A nanobody against a barstar domain protein, trial by trial

The starting design is a 118-residue nanobody that sits across a helix and the neighbouring strands of its target, a barstar (barnase inhibitor) domain-containing protein from Massilia. Every structure and binding effect described here is computed, not measured.

Target sequence: MSTAAWIYDASIVIRNARQPEAFNAIRTSFEGCDSFFAERARAERDFPAFLESIGFTSQRQEGALLIDGGDIDIITNWLIRLFDTLGPFVEAGGVLEIRDEEGEQMTFCYDGNQMDIEFSE

Starting nanobody: DVQLVESGGGLVQPGGSLRLSCVASGFLLRYYYIGWVRQAPGKGLEWVSEIIFRQSPKYADSVKGRFAISRDNAKNTLYLQMNRLKPEDTAVYYCARGEGWRPEIAYAGQGTQVTVSS

Computed backbone of the complex, before any changes:
Amino acid sequence: MSTAAWIYDASIVIRNARQPEAFNAIRTSFEGCDSFFAERARAERDFPAFLESIGFTSQRQEGALLIDGGDIDIITNWLIRLFDTLGPFVEAGGVLEIRDEEGEQMTFCYDGNQMDIEFSE
Amino acid sequence: DVQLVESGGGLVQPGGSLRLSCVASGFLLRYYYIGWVRQAPGKGLEWVSEIIFRQSPKYADSVKGRFAISRDNAKNTLYLQMNRLKPEDTAVYYCARGEGWRPEIAYAGQGTQVTVSS
């Protein structure tokens, strides 16, 4: 059974102009999946509403959306897929630190083009 | 449903090469810990190689430099290129998937027999 994870720290920035593309990429990535993410992506009107519906918190910044945390209970491999899909849209320097139920920590790191994962512990 | 189907095994002489394939269905290989394990006659399972997400592949010391693991995400297929095969490489080779990104094996295929013999 896949391990659930929670957010330890987050600083993910997406420019407002890129939000429709990011949301469409998520819909495409989860198309045909029997998952909560697929259902939420079809049901919600825009990207911020989608994020809120799956438990993430975000703040508006000038011209951008900052994902800065959340109260999530999401299976780790779904988080990896979600944030890998967002890779092209996240500003360079973005990070998301998560911890799974076993205490293993992962850091999603963004270079402006794609996401990579650093495993700690 | 999760399935892993191995193929490409066979009989080969020492020094020969084989390429194993593992076609996955029911999940995307890219987001899971995935690799190869093998079981020689009368022995337990031995880890051979693994790949996860974008990390560099890892190998057991006994195969490093001779085997190469790779993944084709578009075909959802894992490969193991085996070169300079030795009699010691004789085993049933299994494609194995972890539980998500973690290394604990949760699923494995039926296996494909590799026999290295004169």

Numbering runs sequentially along each chain, with no antibody scheme. In the binder's first recognition loop, CDR1, residues L28, R30, Y31 and Y32 face the target helix carrying N77, I80, R81 and D84. In CDR2, F53, R54 and Q55 reach from that helix to target residues Q114 through F119. Further along the binder, W101 lies against a patch including target M106 and F119, and R102 pairs with the target's acidic D100 and E102. Each trial modifies the best design so far, called the incumbent.

Trial 1. With R30->K, Y31->L and Y32->M in CDR1, does the binder still hold onto the target as well as before? Prediction: No, it holds on far less well. In the incumbent, R30 forms a salt bridge with target D84, Y31 lies along the helix and hydrogen-bonds to D84, and Y32 hydrogen-bonds to target N77. The variant cannot be placed with confidence. Losing both tyrosines' rings and hydroxyls is a plausible cause, but the three substitutions cannot be separated.

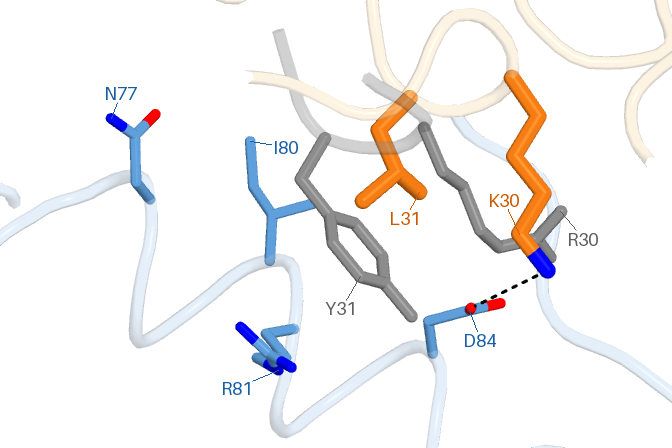
Binder substitutions Y31->L and R30->K, with old side chains gray and new ones orange, beside target N77, I80, R81 and D84 in blue. In every panel, a dashed line is a polar contact in that particular model; the description keeps to bonds found in a majority of the models.

Trial 2. Do L28->F, Y31->A and R102->L give better affinity than the incumbent has? Prediction: No, far poorer affinity. Binder L28 originally rests on target R81. Alongside that change, alanine removes the Y31 ring from the helix, and leucine cannot reproduce the salt bridges of R102. No reliable pose emerges to show which loss matters most.

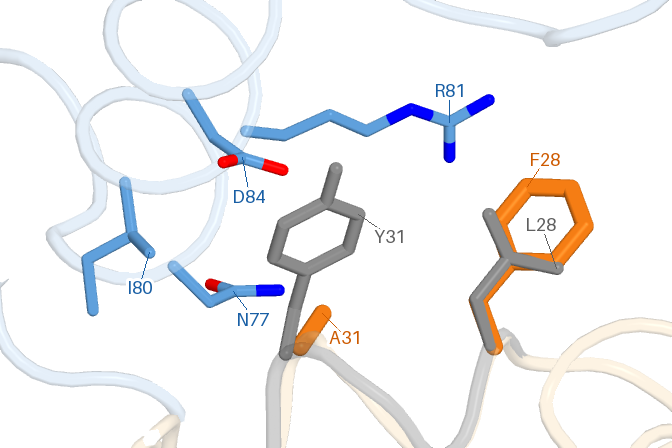
Y31->A and L28->F, laid onto the earlier design's pose, with target N77, I80, R81 and D84.

Trial 3. If F53->Q, R54->K and R102->K go into the binder, is the complex more or less stable? Prediction: Much less stable. Binder F53 normally nestles among target I80, D84, M115 and I117, while R54 forms salt bridges with target D84 and D116. The variant's position is uncertain. Both lysines keep a positive charge, which makes polar glutamine in a largely hydrophobic site a suspect, though an unproven one.

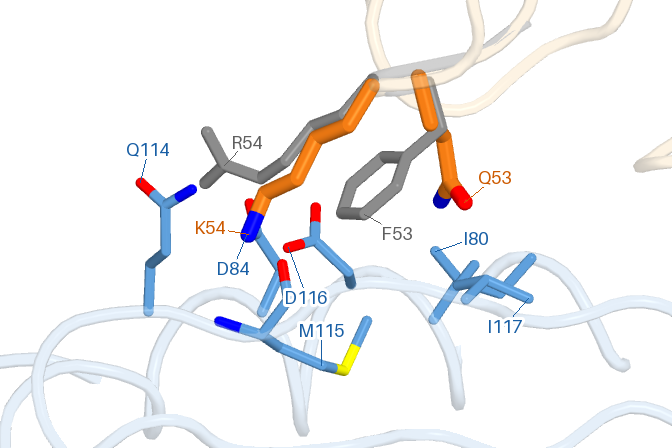
F53->Q and R54->K, laid onto the earlier design's pose, with target I80, D84 and Q114 through I117.

Trial 4. Does the variant with I52->F, G100->N and E104->N hold onto the target as well as before? Prediction: Yes, and even better. In CDR2, I52 only grazes target F119, whereas the larger F52 rests against both I117 and F119. Binder position 100 goes from brushing target N77 to making a backbone hydrogen bond with it, and binder position 104 has no lasting contact either way. Binder W101 also trades target E104 for A5. Fuller hydrophobic packing and the new hydrogen bond may both help. All three substitutions carry forward in the new incumbent.

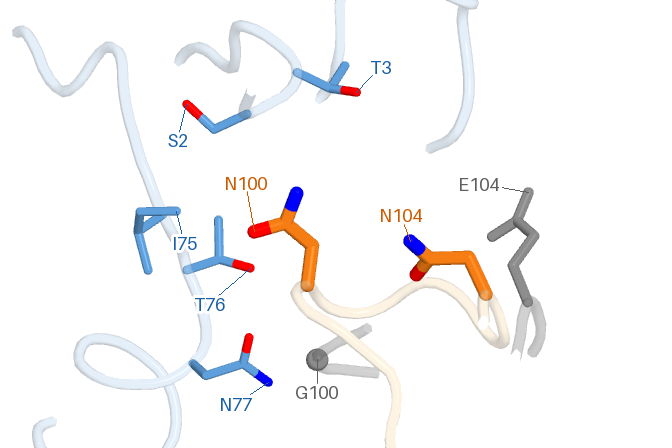
Binder G100->N and E104->N, with target S2, T3, I75, T76 and N77.

Trial 5. Does Y33->R in CDR1 improve on the incumbent's affinity? Prediction: No, affinity is about equal. Tyrosine and arginine each just skim target F119, and binder W101 loses its contact with target A5. Position 33 seems too peripheral for this change of chemistry to matter, and Y33 stays.

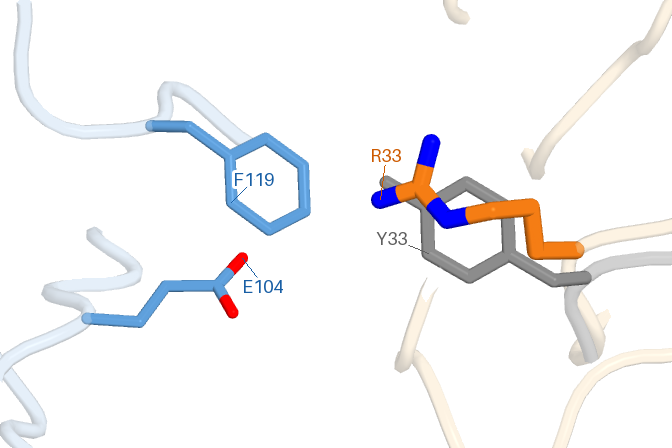
Y33->R, with target E104 and F119.

Trial 6. If F53->M goes into CDR2, is the complex more or less stable? Prediction: Far less stable. In this incumbent, F53 touches target D84, M115, D116 and I117. Methionine keeps D84 and I117 and picks up I80, but leaves M115 and D116. Binder R54 also comes off D116, while Y33 settles against target F119. A flexible hydrophobic chain apparently cannot stand in for a broad, flat ring here.

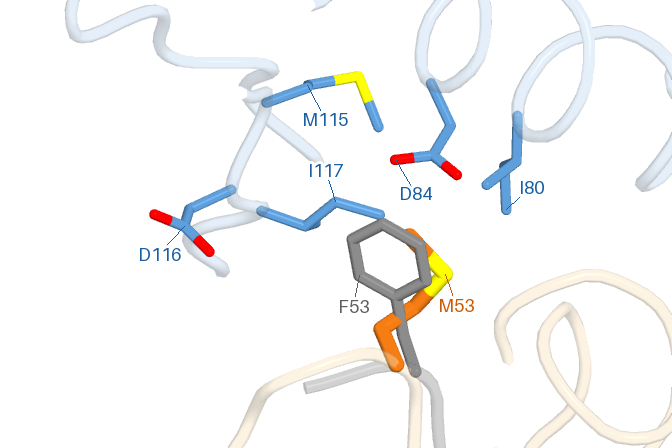
F53->M, with target I80, D84, M115, D116 and I117.

Trial 7. Does the R102->N variant keep its hold on the target? Prediction: Yes, it holds on about as well. Arginine forms salt bridges with target D100 and E102, and the shorter, neutral asparagine makes no consistent contact. Those bridges seem to add little, perhaps because pairing charges means giving up their favorable interactions with water. With no gain, the incumbent keeps R102.

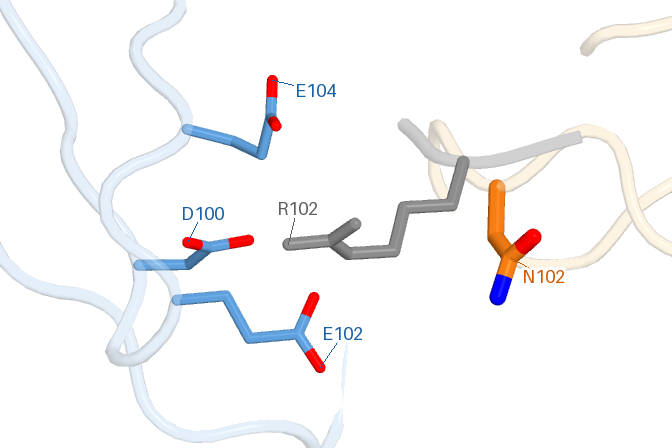
R102->N, with target D100, E102 and E104.

Trial 8. Do Y31->N, F52->Y and E99->R give this binder better affinity? Prediction: No, much poorer affinity. In the incumbent, Y31 covers target I80, R81 and D84, F52 covers I117 and F119, and E99 brushes M1. The variant has no dependable pose. Asparagine offers the helix much less surface, and tyrosine adds a hydroxyl at a hydrophobic contact, but the charge reversal at 99 could also contribute.

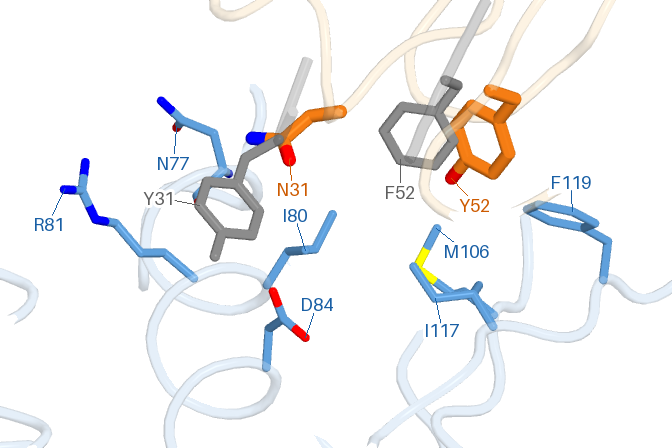
Y31->N and F52->Y, with target residues including I80, R81, D84, I117 and F119.

Trial 9. With F52->S alone, is the complex more or less stable? Prediction: Far less stable. Small, polar serine replaces the ring that lies on target I117 and F119, and the binder no longer finds a convincing position. This suggests that covering the hydrophobic face of that strand is central to the interface.

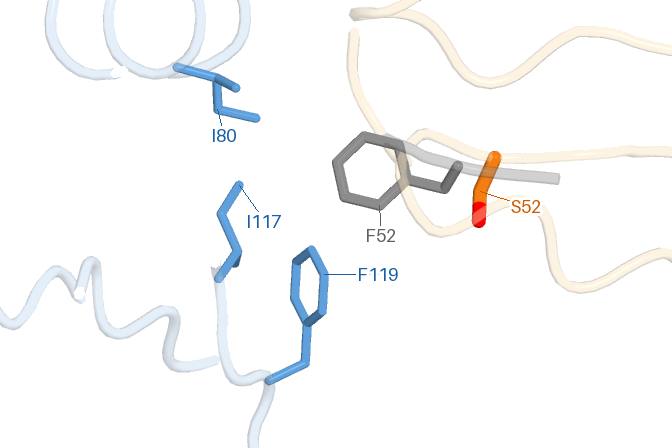
F52->S, with target I80, I117 and F119.

Trial 10. Does the F52->V variant hold on as well as the incumbent? Prediction: No, far less well. Valine still reaches target F119 but not I117. Elsewhere, binder N100 loses its backbone hydrogen bond to target N77, and W101 loses target A5 and D100. Hydrophobic character alone seems insufficient, and position 52 probably needs enough bulk to span both strand residues.

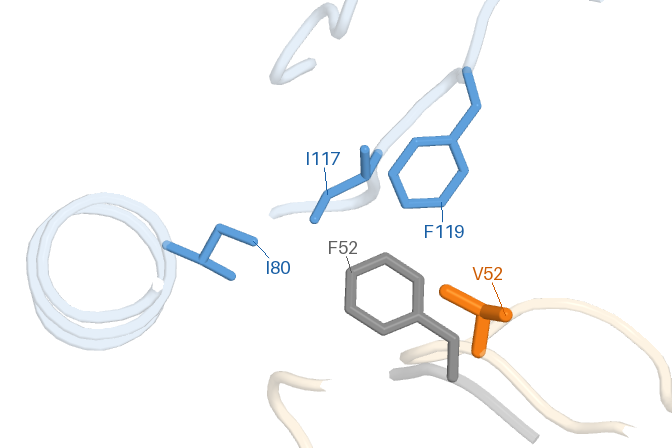
F52->V, with target I80, I117 and F119.

Trial 11. Do R30->Q, F52->I and F53->Y give better affinity than the incumbent has? Prediction: No, poorer affinity. Glutamine gives up the R30 salt bridge to target D84, and isoleucine keeps F119 but loses I117. Binder R54 also stops resting on target D116. Y53, however, retains the phenylalanine's contacts, adds target I80, and hydrogen-bonds to D84 and the M115 backbone. The losses may outweigh these additions, but the effect of tyrosine alone is unknown.

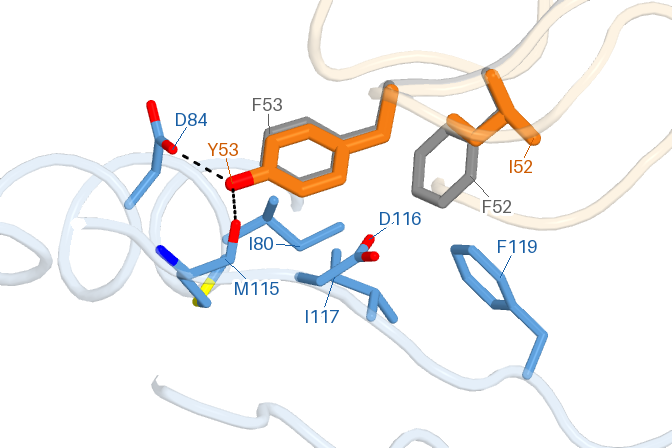
F53->Y and F52->I, with target I80, D84, M115, D116, I117 and F119.

Trial 12. If Y32->R goes into CDR1, is the complex more or less stable? Prediction: Much less stable. Both side chains lean on target N77, so the direct contact does not explain the drop. However, binder Y31 and N100 both lose their backbone hydrogen bonds to N77, and W101 loses target A5. The tyrosine may help seat the surrounding backbone against the helix.

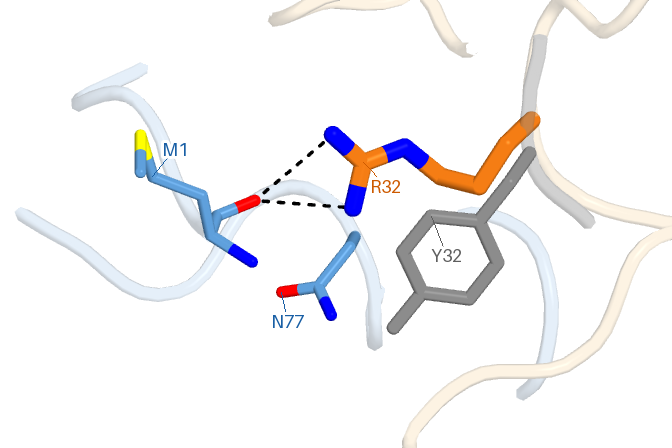
Y32->R, with target M1 and N77.

Trial 13. Does the R54->Y variant still hold onto the target as well? Prediction: No, it holds on less well. This CDR2 arginine forms a salt bridge with target D84, lies against Q114 and D116, and hydrogen-bonds to the M115 backbone. Tyrosine makes only glancing contact with all four. A rigid, neutral ring seems poorly suited to this acidic patch.

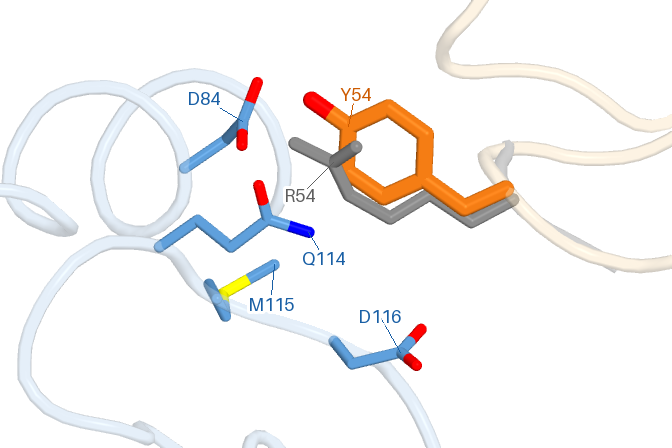
R54->Y, with target D84, Q114, M115 and D116.

Trial 14. Does F53->P give the binder better affinity? Prediction: No, far poorer affinity. The aromatic ring between target D84 and the M115 to I117 strand is gone, and no trustworthy pose remains. Proline also restricts the backbone, so it may distort CDR2 as well as leave the site unfilled.

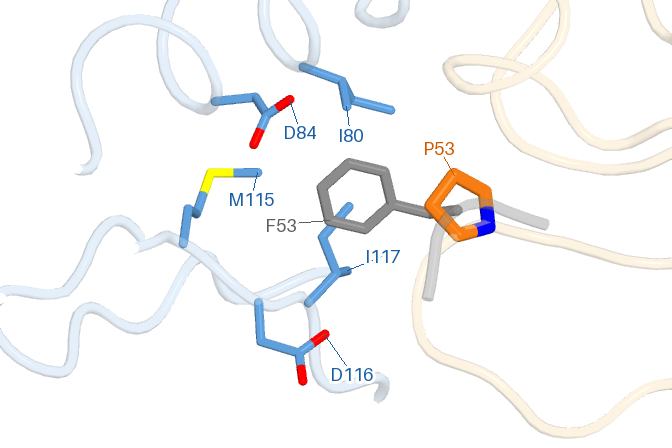
F53->P, laid onto the earlier design's pose, with target I80, D84, M115, D116 and I117.

Trial 15. With R54->L in the binder, is the complex more or less stable? Prediction: Less stable. Leucine stays against target D116, but the D84 salt bridge, the Q114 contact and the hydrogen bond to the M115 backbone disappear. Together with the tyrosine result, this suggests that arginine's charge, reach and hydrogen bonding count for more here than hydrophobic bulk.

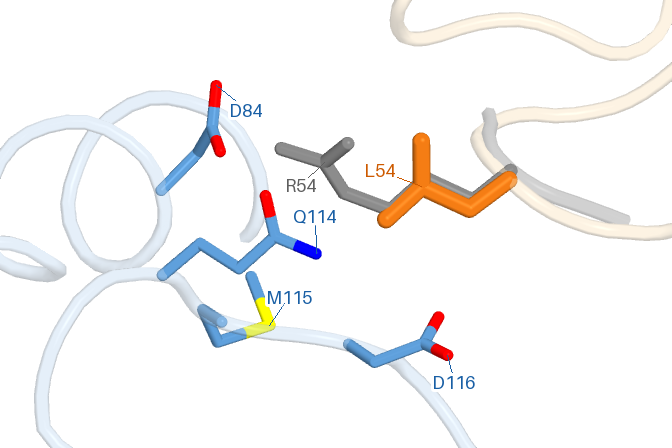
R54->L, with target D84, Q114, M115 and D116.

Trial 16. Does the L28->D variant hold onto the target as well as before? Prediction: Yes, and even better. In CDR1, leucine simply rests against target R81, whereas aspartate forms a salt bridge with it. Binder R30 loses its own bridge to target D84 and ends up near the like-charged R81, and W101 trades target A5 for E104. The new charge pair appears to outweigh any cost of these shifts, and D28 is kept.

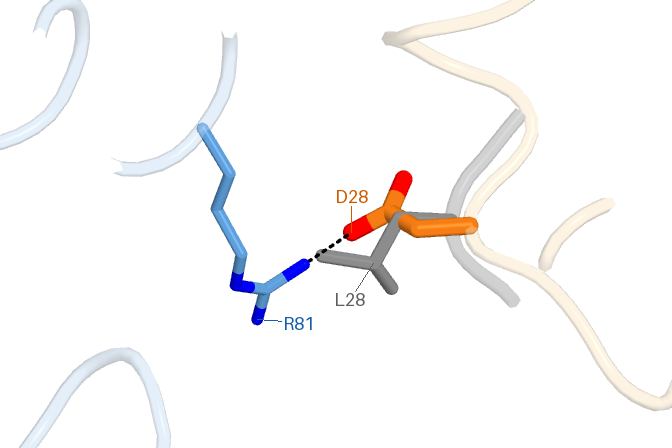
L28->D, with target R81.

That variant is the best design overall, carrying L28->D, I52->F, G100->N and E104->N. It is predicted to bind far better than the start, with moderate confidence in the modelled interface.

Final nanobody: DVQLVESGGGLVQPGGSLRLSCVASGFDLRYYYIGWVRQAPGKGLEWVSEIFFRQSPKYADSVKGRFAISRDNAKNTLYLQMNRLKPEDTAVYYCARGENWRPNIAYAGQGTQVTVSS

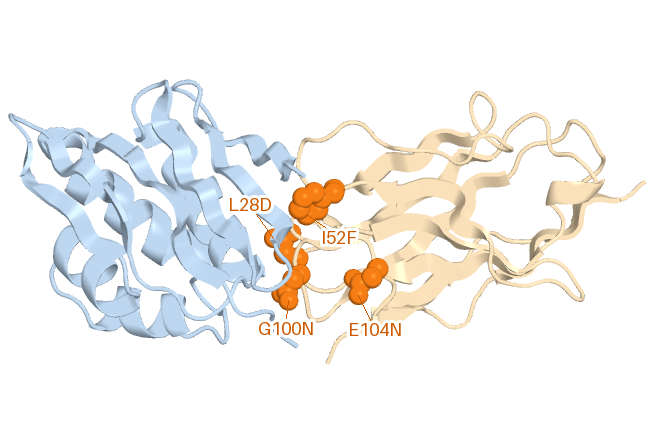
The whole final complex, with the target pale blue, the binder pale orange and side chains that differ from the start as orange spheres.

What does this target want from a binder? Along its strands, the predictions favor large aromatic side chains: binder F52 across target I117 and F119, and F53 between strand and helix. Beside them, they favor arginine at 54 to reach target D84 and the M115 backbone. On the helix, they favor aspartate at binder 28 opposite target R81 and tyrosine at 32 beside N77. Binder Y31 also looks important and N100 may help, though neither is ever changed alone. W101 makes broad contact but is untested.

The predictions argue against small side chains at binder 52, methionine or proline at 53, leucine or tyrosine at 54, and arginine at 32. Positions 33 and 102 look more forgiving, the latter despite its salt bridges. The favored binder covers the hydrophobic strand with rings and meets the helix's R81 and D84 with opposite charges.